The binder in this example covered a mostly helical surface of a RinA family phage transcriptional regulator from Anaerococcus. On that surface, leucines, isoleucines and aromatic side chains lay among charged and polar ones, and the binder, an 86-residue miniprotein, rested two helices across them.

Target sequence, possibly one domain of the protein: MNYRKIRESRKRRENIEIVKVRLSNYGKNLKLIDDIRAEIVEKRDRLDALRCGWSDSDPTFSGGTSQEEKIILILDEIKFLEDEIRKILLDCEEISNAIAKLNDNMLQSIVFRLWVYDKYSDKHDTIRGIARKYDLSKNMIWRKSDTALLSIYKSLYND

Starting binder: EEEEEEEEEEEDEEFSEFFRRLVEIFRQGMEEEAELEEELRRRAASSGSSSSEVAELLQRIQQRFQALVQQIVALFKEFIAENERR

Here is the predicted structure of the unmutated complex.
């Protein structure tokens, strides 16, 4: 029994699973960015509407002070949402760079189709569909996926 | 026949071109934002800068950041739509 080889094999599998989680989050985050961007646009439209009404404010209407408070709150909400997108984009940049460093169109396609696409969209690619597209066996697609995932791990963690 | 093989090779390179473009967009956008944030820091440290100049620079940073987000979202939507038509 060789505990060193068992530990190395388990570590390799753990590294693969770490990258799968990062890619799943990458797909979810790319969809989430679009949702947050749309929310920011809606809040900016509301802000513009309030500023237009604010310029017509009646001096005897205390809503003018209430309108100022609403504008400040919307600006704070927009700032918070923009900060959320910034954090997400830093993670997405890191993953995008790691995928790009594969320098292999087929590996990039396999990784994206297997681990990212179904989190970004409501659709999924099957291993059989991918194997058919590239005229490769299912086992070869799985091997190429593992190769790509381990390469991405090295890019992310300098390993 | 050879033209068909070349078309298939061009399709096979689509992901490489997509991720190369995506990385360029990220790098260029992050560099631009870092430059603007450095300018903001210099103006904030200067006794000659007005609060309106700092506010304008903050708005430019936010506008550039939103443009970057829009560009990334659009690039992904276009790539996915084209890929699904095959």
């Amino acid at each position: 029994m060789n505990y060193r080889k068992i530990r190395e094999s388990r570590k390799r599998r753990e590294n693969i699973e770490i990258v799968k989680v990062r890619l799943s989050n990458y797909g979810k985050n790319l969809k989430l960015i679009d949702d947050i961007r749309a929310e920011i646009v809606e809040k900016r439209d509301r802000l513009d509407a309030l500023r237009c009404g604010w310029s017509d404010s009646d001096p005897t209407f205390s809503g003018g002070t209430s309108q100022e408070e609403k504008i400040i709150l919307i600006l704070d909400e927009i700032k918070f949402l923009e900060d959320e997108i910034r954090k997400i984009l830093l993670d997405c940049e890191e993953i995008s760079n790691a995928i790009a460093k594969l320098n292999d169109n087929m590996l990039q396609s396999i990784v994206f189709r297997l681990w990212v696409y179904d989190k970004y969209s409501d659709k999924h690619d099957t291993i059989r569909g991918i194997a058919r597209k590239y005229d490769l066996s299912k086992n070869m697609i799985w091997r190429k996926s593992d190769t790509a995932l381990l390469s991405i791990y090295k890019s992310l963690y300098n390993d | 026949e050879e033209e068909e093989e070349e078309e298939e090779e061009e399709e096979d390179e689509e992901f490489s071109e997509f991720f190369r473009r995506l990385v360029e967009i990220f790098r260029q956008g992050m560099e631009e934002e870092a430059e603007l944030e450095e300018e903001l820091r210099r103006r904030a440290a200067s006794s000659g800068s007005s609060s309106s100049e700092v506010a304008e620079l903050l708005q430019r940073i936010q506008q550039r950041f939103q443009a970057l987000v829009q560009q990334i979202v659009a690039l992904f939507k276009e790539f996915i739509a084209e890929n699904e038509r095959r």

Every structure and every effect on binding described here came from computation, with nothing measured. Each trial made one or more swaps in the template, the best design up to that point, and was compared with it. The starting binder was the first template.

## Trial 1: Aliphatic swaps in both helices

F19->V/V23->I/F65->L/V69->A was predicted to be very harmful. In the template's first helix, F19 lay against target I99, A100, Q108 and F112, and V23 against S96 and N97. In the second, F65 covered target E82, I85, R86 and L89, and V69 met R37. The variant could not be placed reliably on the target, so its contacts were unknown. Shrinking several side chains at once may have removed too much nonpolar surface, but no single swap could be blamed.

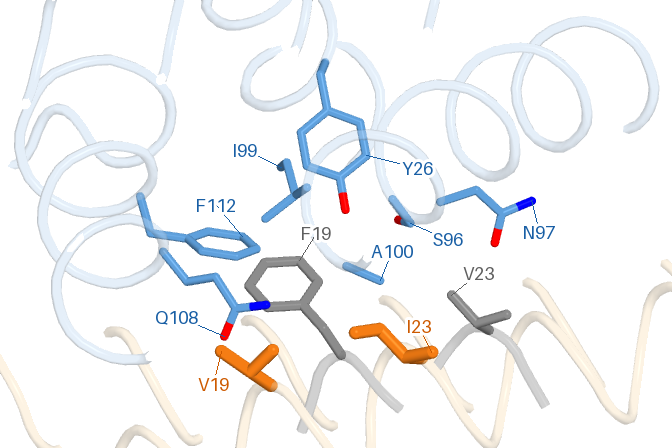
F19->V and V23->I are shown near target S96, N97, I99, A100 and F112, with old side chains in gray, new ones in orange and target residues in blue. Each close-up shows one of several predicted models, with close polar atoms joined by dashes; the discussion ignores those that don't recur across predictions.

## Trial 2: Positions 14, 66, 72 and 76

Binding was predicted to weaken greatly with E14->R/Q66->E/I72->F/F76->E. Binder R14 kept the backbone hydrogen bond to target N105, E66 traded a hydrogen bond to E82 for a salt bridge with R44, and F72 reached L30, I33 and C92. However, E76 put a carboxylate against target L30, where an aromatic ring had been, and binder I80 left target F112. Burying a charge beside a leucine is costly and was a plausible cause, though it was not tested alone.

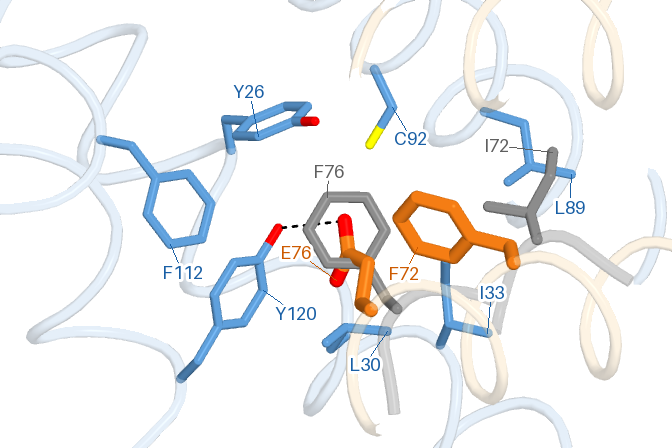
F76->E and I72->F are shown near target L30, I33, L89 and C92.

## Trial 3: Threonine at position 23

V23->T was predicted to be harmless. Threonine has nearly the shape of valine, with a hydroxyl replacing one methyl group, and it met the same target residues, S96 and N97. These polar neighbors probably accommodated either group. With no clear gain, the template stayed.

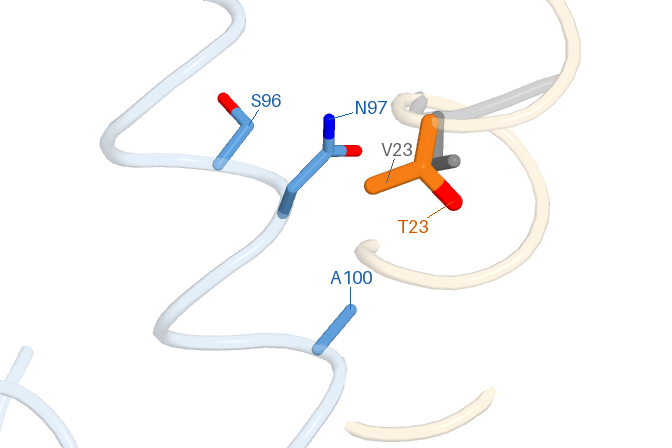
V23->T is shown beside target S96, N97 and A100.

## Trial 4: Along the first helix

A large predicted loss of binding followed E13->D/F15->S/F26->Y/E33->L. Binder F15 had rested against target Q108, S109, F112 and R113, with its backbone hydrogen-bonded to N105, whereas the small serine only grazed that area. Binder Y26 kept most of the old ring's contacts but lost target S96, and L33 could not replace the salt bridge to target R86. Position 13 remained peripheral. The loss could have come from either end of the helix, or both.

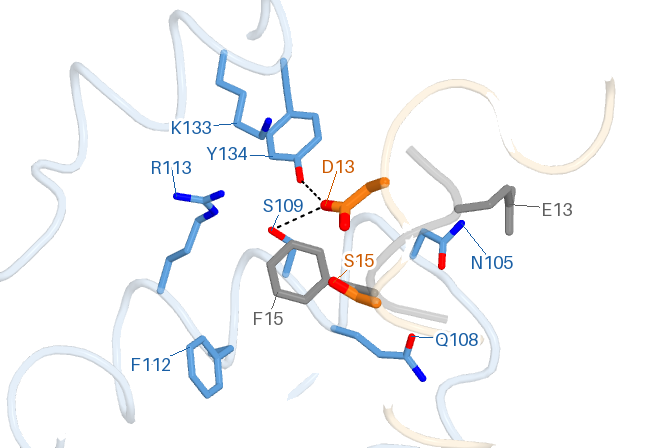
F15->S and E13->D are shown near target N105, Q108, S109, F112 and R113.

## Trial 5: Leucine at position 69

V69->L left predicted binding about the same. The longer side chain still met target R37 and also reached I85 and L89. Although leucine suited these nonpolar neighbors, the added contact brought no clear benefit, and valine was kept.

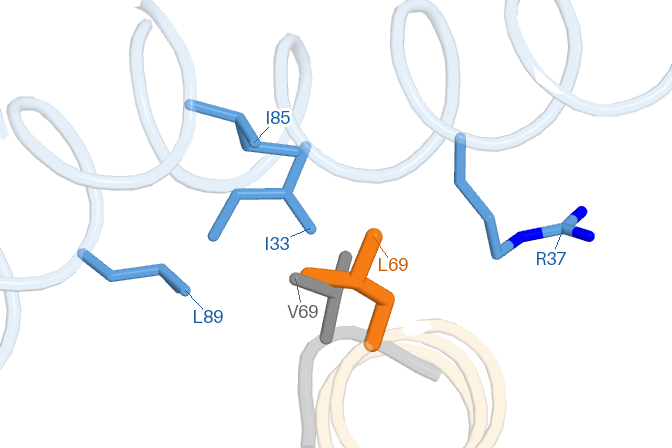
V69->L is shown among target I33, R37, I85 and L89.

## Trial 6: Leucine at position 15

F15->L was predicted to weaken binding severely. With this swap alone, the binder no longer had a dependable modelled position on the target. Leucine is hydrophobic, but it is smaller than phenylalanine and has no flat face. The site beside target F112 and R113 therefore seemed to need something that hydrophobicity alone did not supply.

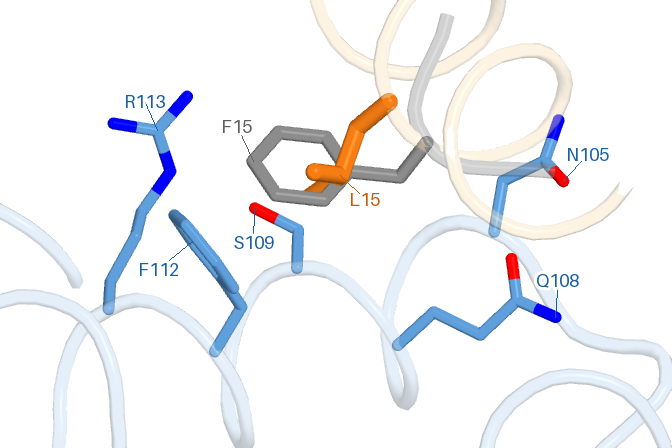
F15->L is shown near target Q108, S109, F112 and R113.

## Trial 7: Leucine at position 23

The swap V23->L was predicted to be neutral and was not kept. Leucine touched target S96 and N97, as valine and threonine had. Nearby, binder F19 gained contact with target S96 while L22 lost it. Position 23 evidently tolerated modest changes in size as well as polarity.

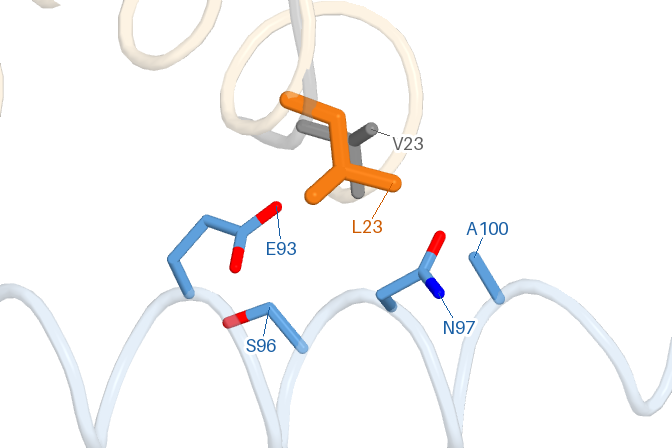
V23->L is shown beside target E93, S96, N97 and A100.

## Trial 8: Histidine at position 15

For F15->H, the prediction was a sharp drop in binding. Again the complex could not be modelled with confidence. Histidine offers a flat ring, but a smaller and more polar one. Together with the leucine result, this suggested that the site around target F112 favored the combined size, shape and nonpolar character of phenylalanine.

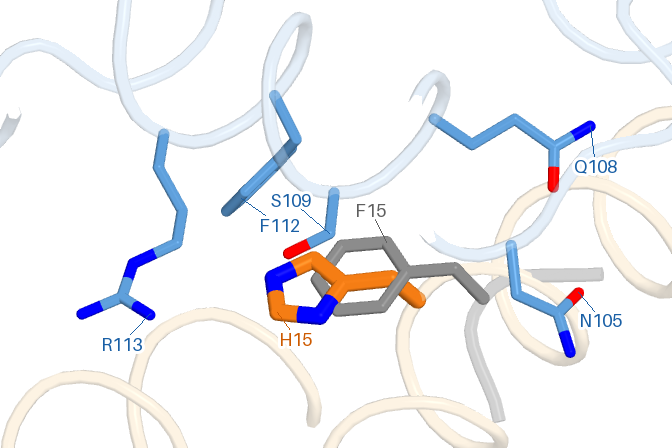
F15->H is shown near target Q108, S109, F112 and R113.

## Trial 9: Positions 22, 26, 30 and 84

L22->N/F26->H/M30->F/E84->Q was predicted to do great harm. Binder N22 hydrogen-bonded to target S96, and F30 lay over R86, L89 and L90. However, H26 lost the contacts that phenylalanine had made with target C92 and S96. The neutral Q84 gave up the salt bridge to target K123 and the hydrogen bond to Y117. These losses may have outweighed the new interactions, including a salt bridge from binder R27 to target E93, but their separate costs were unknown.

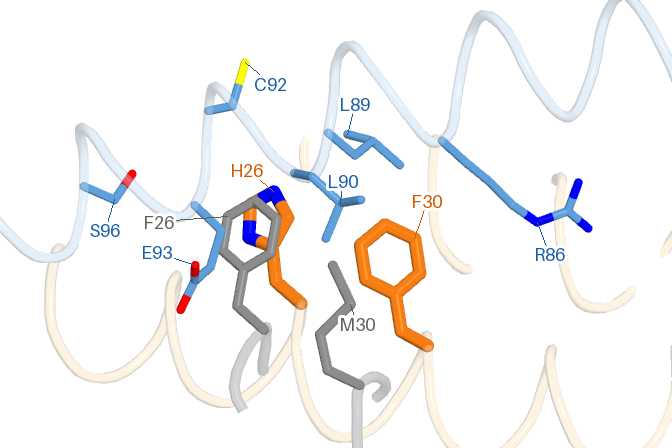
F26->H and M30->F are shown near target R86, L89, L90, C92, E93 and S96.

## Trial 10: Positions 11, 15, 22 and 84

Weaker binding was predicted for E11->K/F15->N/L22->F/E84->D. Binder K11 made no lasting contact, and N15 only brushed target Q108. The shorter D84 kept the hydrogen bond to target Y117 but lost the salt bridge to K123. Meanwhile F22 spread over target C92, E93 and S96. The setback was milder than in the earlier trials that replaced F15, perhaps because this new ring partly compensated.

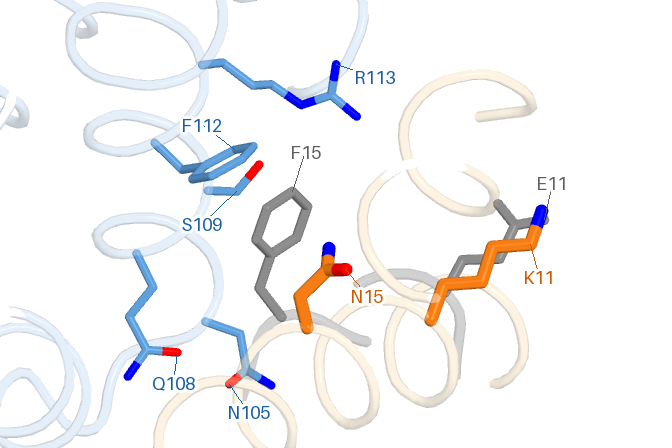
F15->N and E11->K are shown near target N105, Q108, S109 and F112.

## Trial 11: Positions 12, 15, 65 and 83

D12->L/F15->H/F65->V/N83->W was predicted to weaken binding drastically. In the template, the backbone of D12 had bonded to target N105, N83 had bonded to R113, and F65 had covered I85 and its neighbors. No trustworthy arrangement emerged for the variant. Since F15->H had done the same alone, the trial said little about the other swaps.

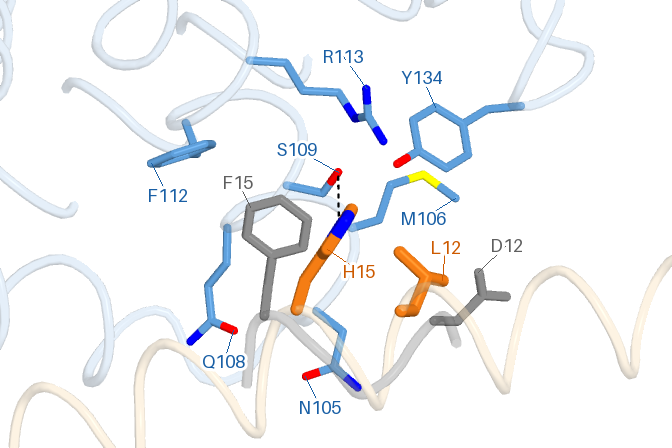
F15->H and D12->L are shown near target N105, Q108, S109, F112 and R113.

## Trial 12: Leucine at position 65

F65->L was predicted to strengthen binding, and the variant became the template. Leucine kept the contacts with target E82, I85 and R86 but no longer reached L89. Binder V69 gained target I33, while F19 lost F112. The smaller side chain may have let the second helix settle more comfortably, although the contacts did not establish this. The same swap had been part of trial 1, showing how an unfavorable combination can conceal a helpful member.

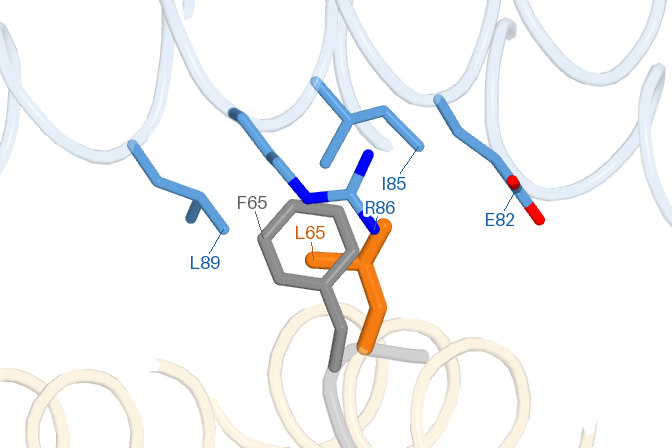
F65->L is shown among target E82, I85, R86 and L89.

## Trial 13: Positions 16, 30, 69 and 77

Against the new template, S16->N/M30->N/V69->M/K77->Y was predicted to make little difference. Binder N30 added hydrogen bonds to target E93 and the backbone of L89, and M69 kept valine's neighbors, I33, R37 and I85. Binder Y77 replaced the salt bridge to target D34 with a hydrogen bond. Binder N16 rested against target N105, but the nearby backbone bonds to that residue disappeared, while D12 found S109 and R113. Gains and losses apparently balanced, and none of the swaps was kept.

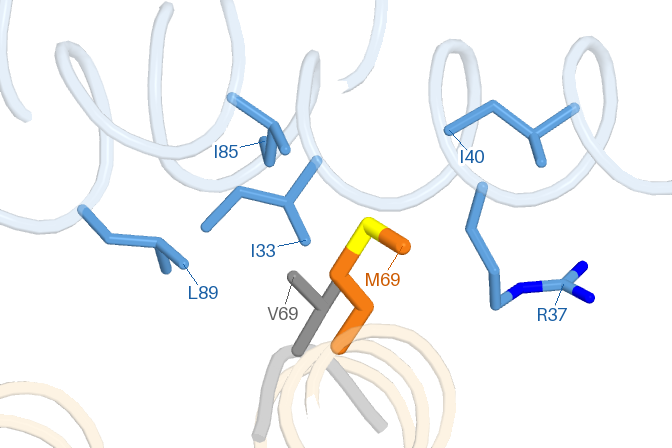
V69->M is shown among target I33, R37, I40, I85 and L89.

## Trial 14: Isoleucine at position 66

Q66->I was predicted to be harmless but no real help. In this template, the glutamine only skimmed target R37, I40 and V41. Isoleucine made firmer contact with R37 and I40, a reasonable match because the stem of an arginine is also nonpolar. That was not enough to displace the template.

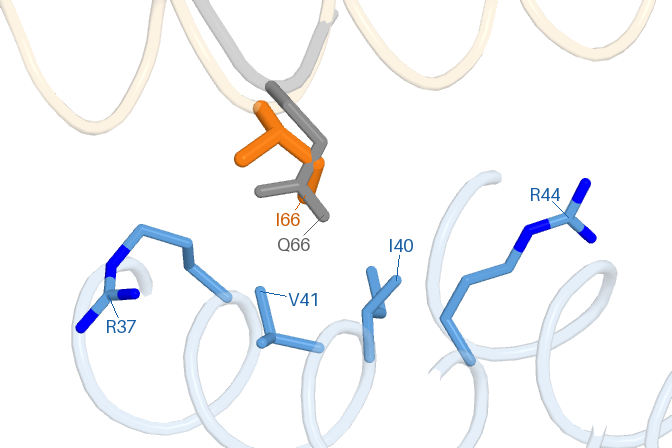
Q66->I is shown beside target R37, I40, V41 and R44.

## Trial 15: Positions 14, 15, 19 and 83

Predicted binding fell steeply with E14->S/F15->T/F19->V/N83->W. Binder S14 lost the backbone bond to target N105, and T15 kept its own but no longer reached R113. Binder V19 touched target I99, A100 and F112, while W83 lay over F112, R113 and Y117 at the expense of the hydrogen bond to R113. Many contacts survived, but small side chains probably filled the space less well than the two phenylalanines. That reading fitted the single swaps at position 15, while position 19 was never tested alone.

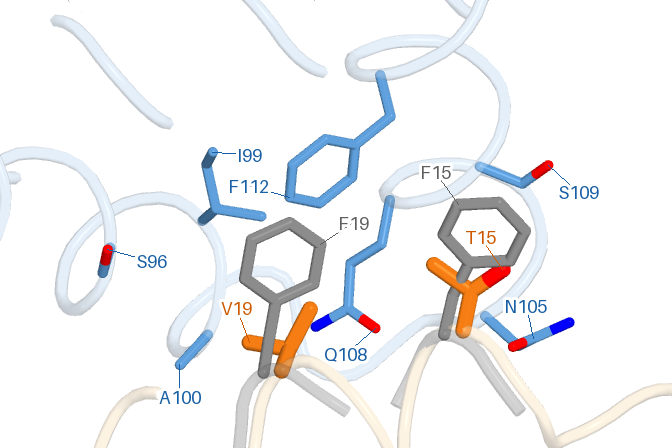
F15->T and F19->V are shown near target I99, A100, N105, Q108 and F112.

## Trial 16: Asparagine at position 73

No appreciable change in binding was predicted for V73->N, so the template stood. Asparagine stayed against target D34 and added a hydrogen bond to it, while binder M30 lost contact with target E93. A surface hydrogen bond replaces bonds to water, which may explain why it gained so little.

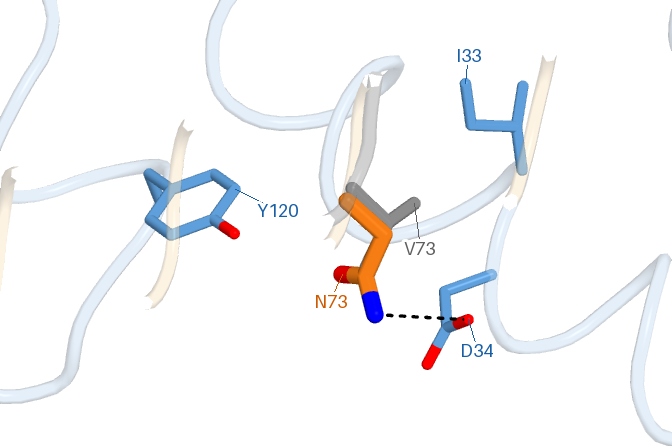
V73->N is shown near target I33, D34 and Y120.

## Trial 17: Along the second helix

A55->Q/Q62->T/Q66->I/L68->W was predicted to be helpful, and all four swaps entered the template. Binder T62 exchanged glutamine's hydrogen bond to target R44 for one to E82, and lay against both. Binder I66 covered target R37, I40 and V41, and W68 rested on L89, which leucine had hardly reached. Position 55 made no steady contact before or after. Closer packing along this helix was a plausible explanation. Because Q66->I alone had been neutral, the gain seemed to need one or more of its companions.

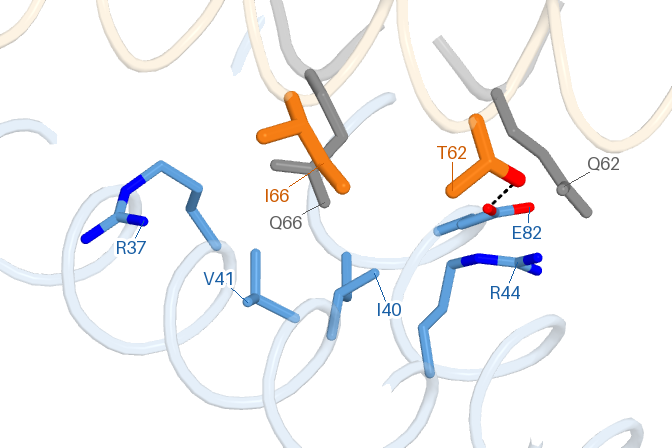
Q62->T and Q66->I are shown near target R37, I40, V41, R44 and E82.

## Trial 18: Aspartate at position 59

Q59->D was predicted to leave binding essentially unchanged and was not adopted. The glutamine had lightly touched target R44, whereas aspartate formed salt bridges with R44 and R51. The charges were complementary, but ion pairs at an interface's rim are screened by water and often contribute little.

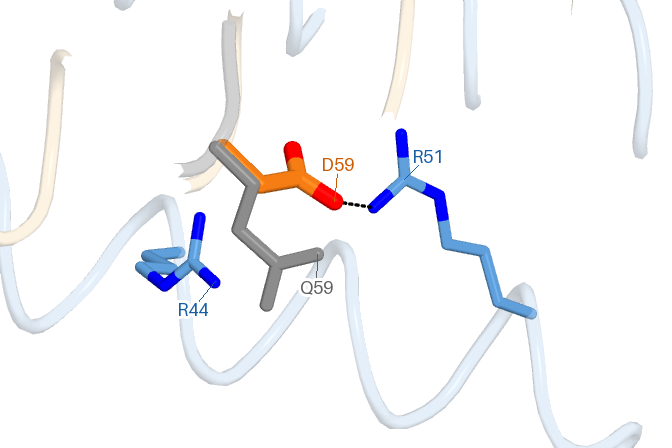
Q59->D is shown beside target R44 and R51.

## The resulting design

The best design came from trial 17 and carried A55->Q/Q62->T/F65->L/Q66->I/L68->W. It was predicted to bind more strongly than the starting binder, with a confidently modelled interface.

Final binder: EEEEEEEEEEEDEEFSEFFRRLVEIFRQGMEEEAELEEELRRRAASSGSSSSEVQELLQRITQRLIAWVQQIVALFKEFIAENERR

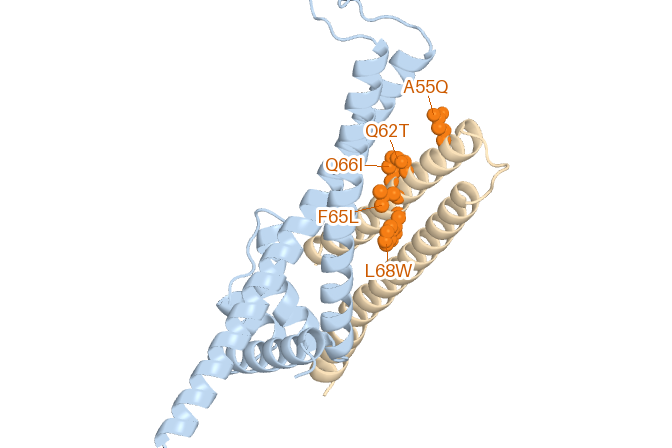
The whole final complex is shown with the target in pale blue, the binder in pale orange and the side chains that differ from the start as orange spheres.

On the binder's first helix, the predictions favored phenylalanine at position 15, against target Q108, S109, F112 and R113. This was the clearest requirement, since every design that replaced it fared worse. They also supported keeping F19 by target I99 and A100, and F26 by L89 and C92, though these changed only in combinations. Position 23 accepted valine, threonine or leucine.

On the second helix, the predictions favored leucine over phenylalanine at position 65, beside target I85. They favored T62, I66 and W68 as a group, introduced with Q55, to cover target R44, E82, I40, V41 and L89. Position 69 tolerated medium-sized nonpolar side chains. Binder F76 and I80 supplied nonpolar cover for target L30, F112 and Y120, and E84 paired with Y117 and K123.

The main things to avoid, by these predictions, were replacing F15 and, less certainly, shrinking the other first-helix rings, placing a charge at position 76 or removing the one at 84. Extra polar bonds from positions 59 and 73 offered no clear advantage, and the predicted gains came from refitting the second helix while leaving the first intact.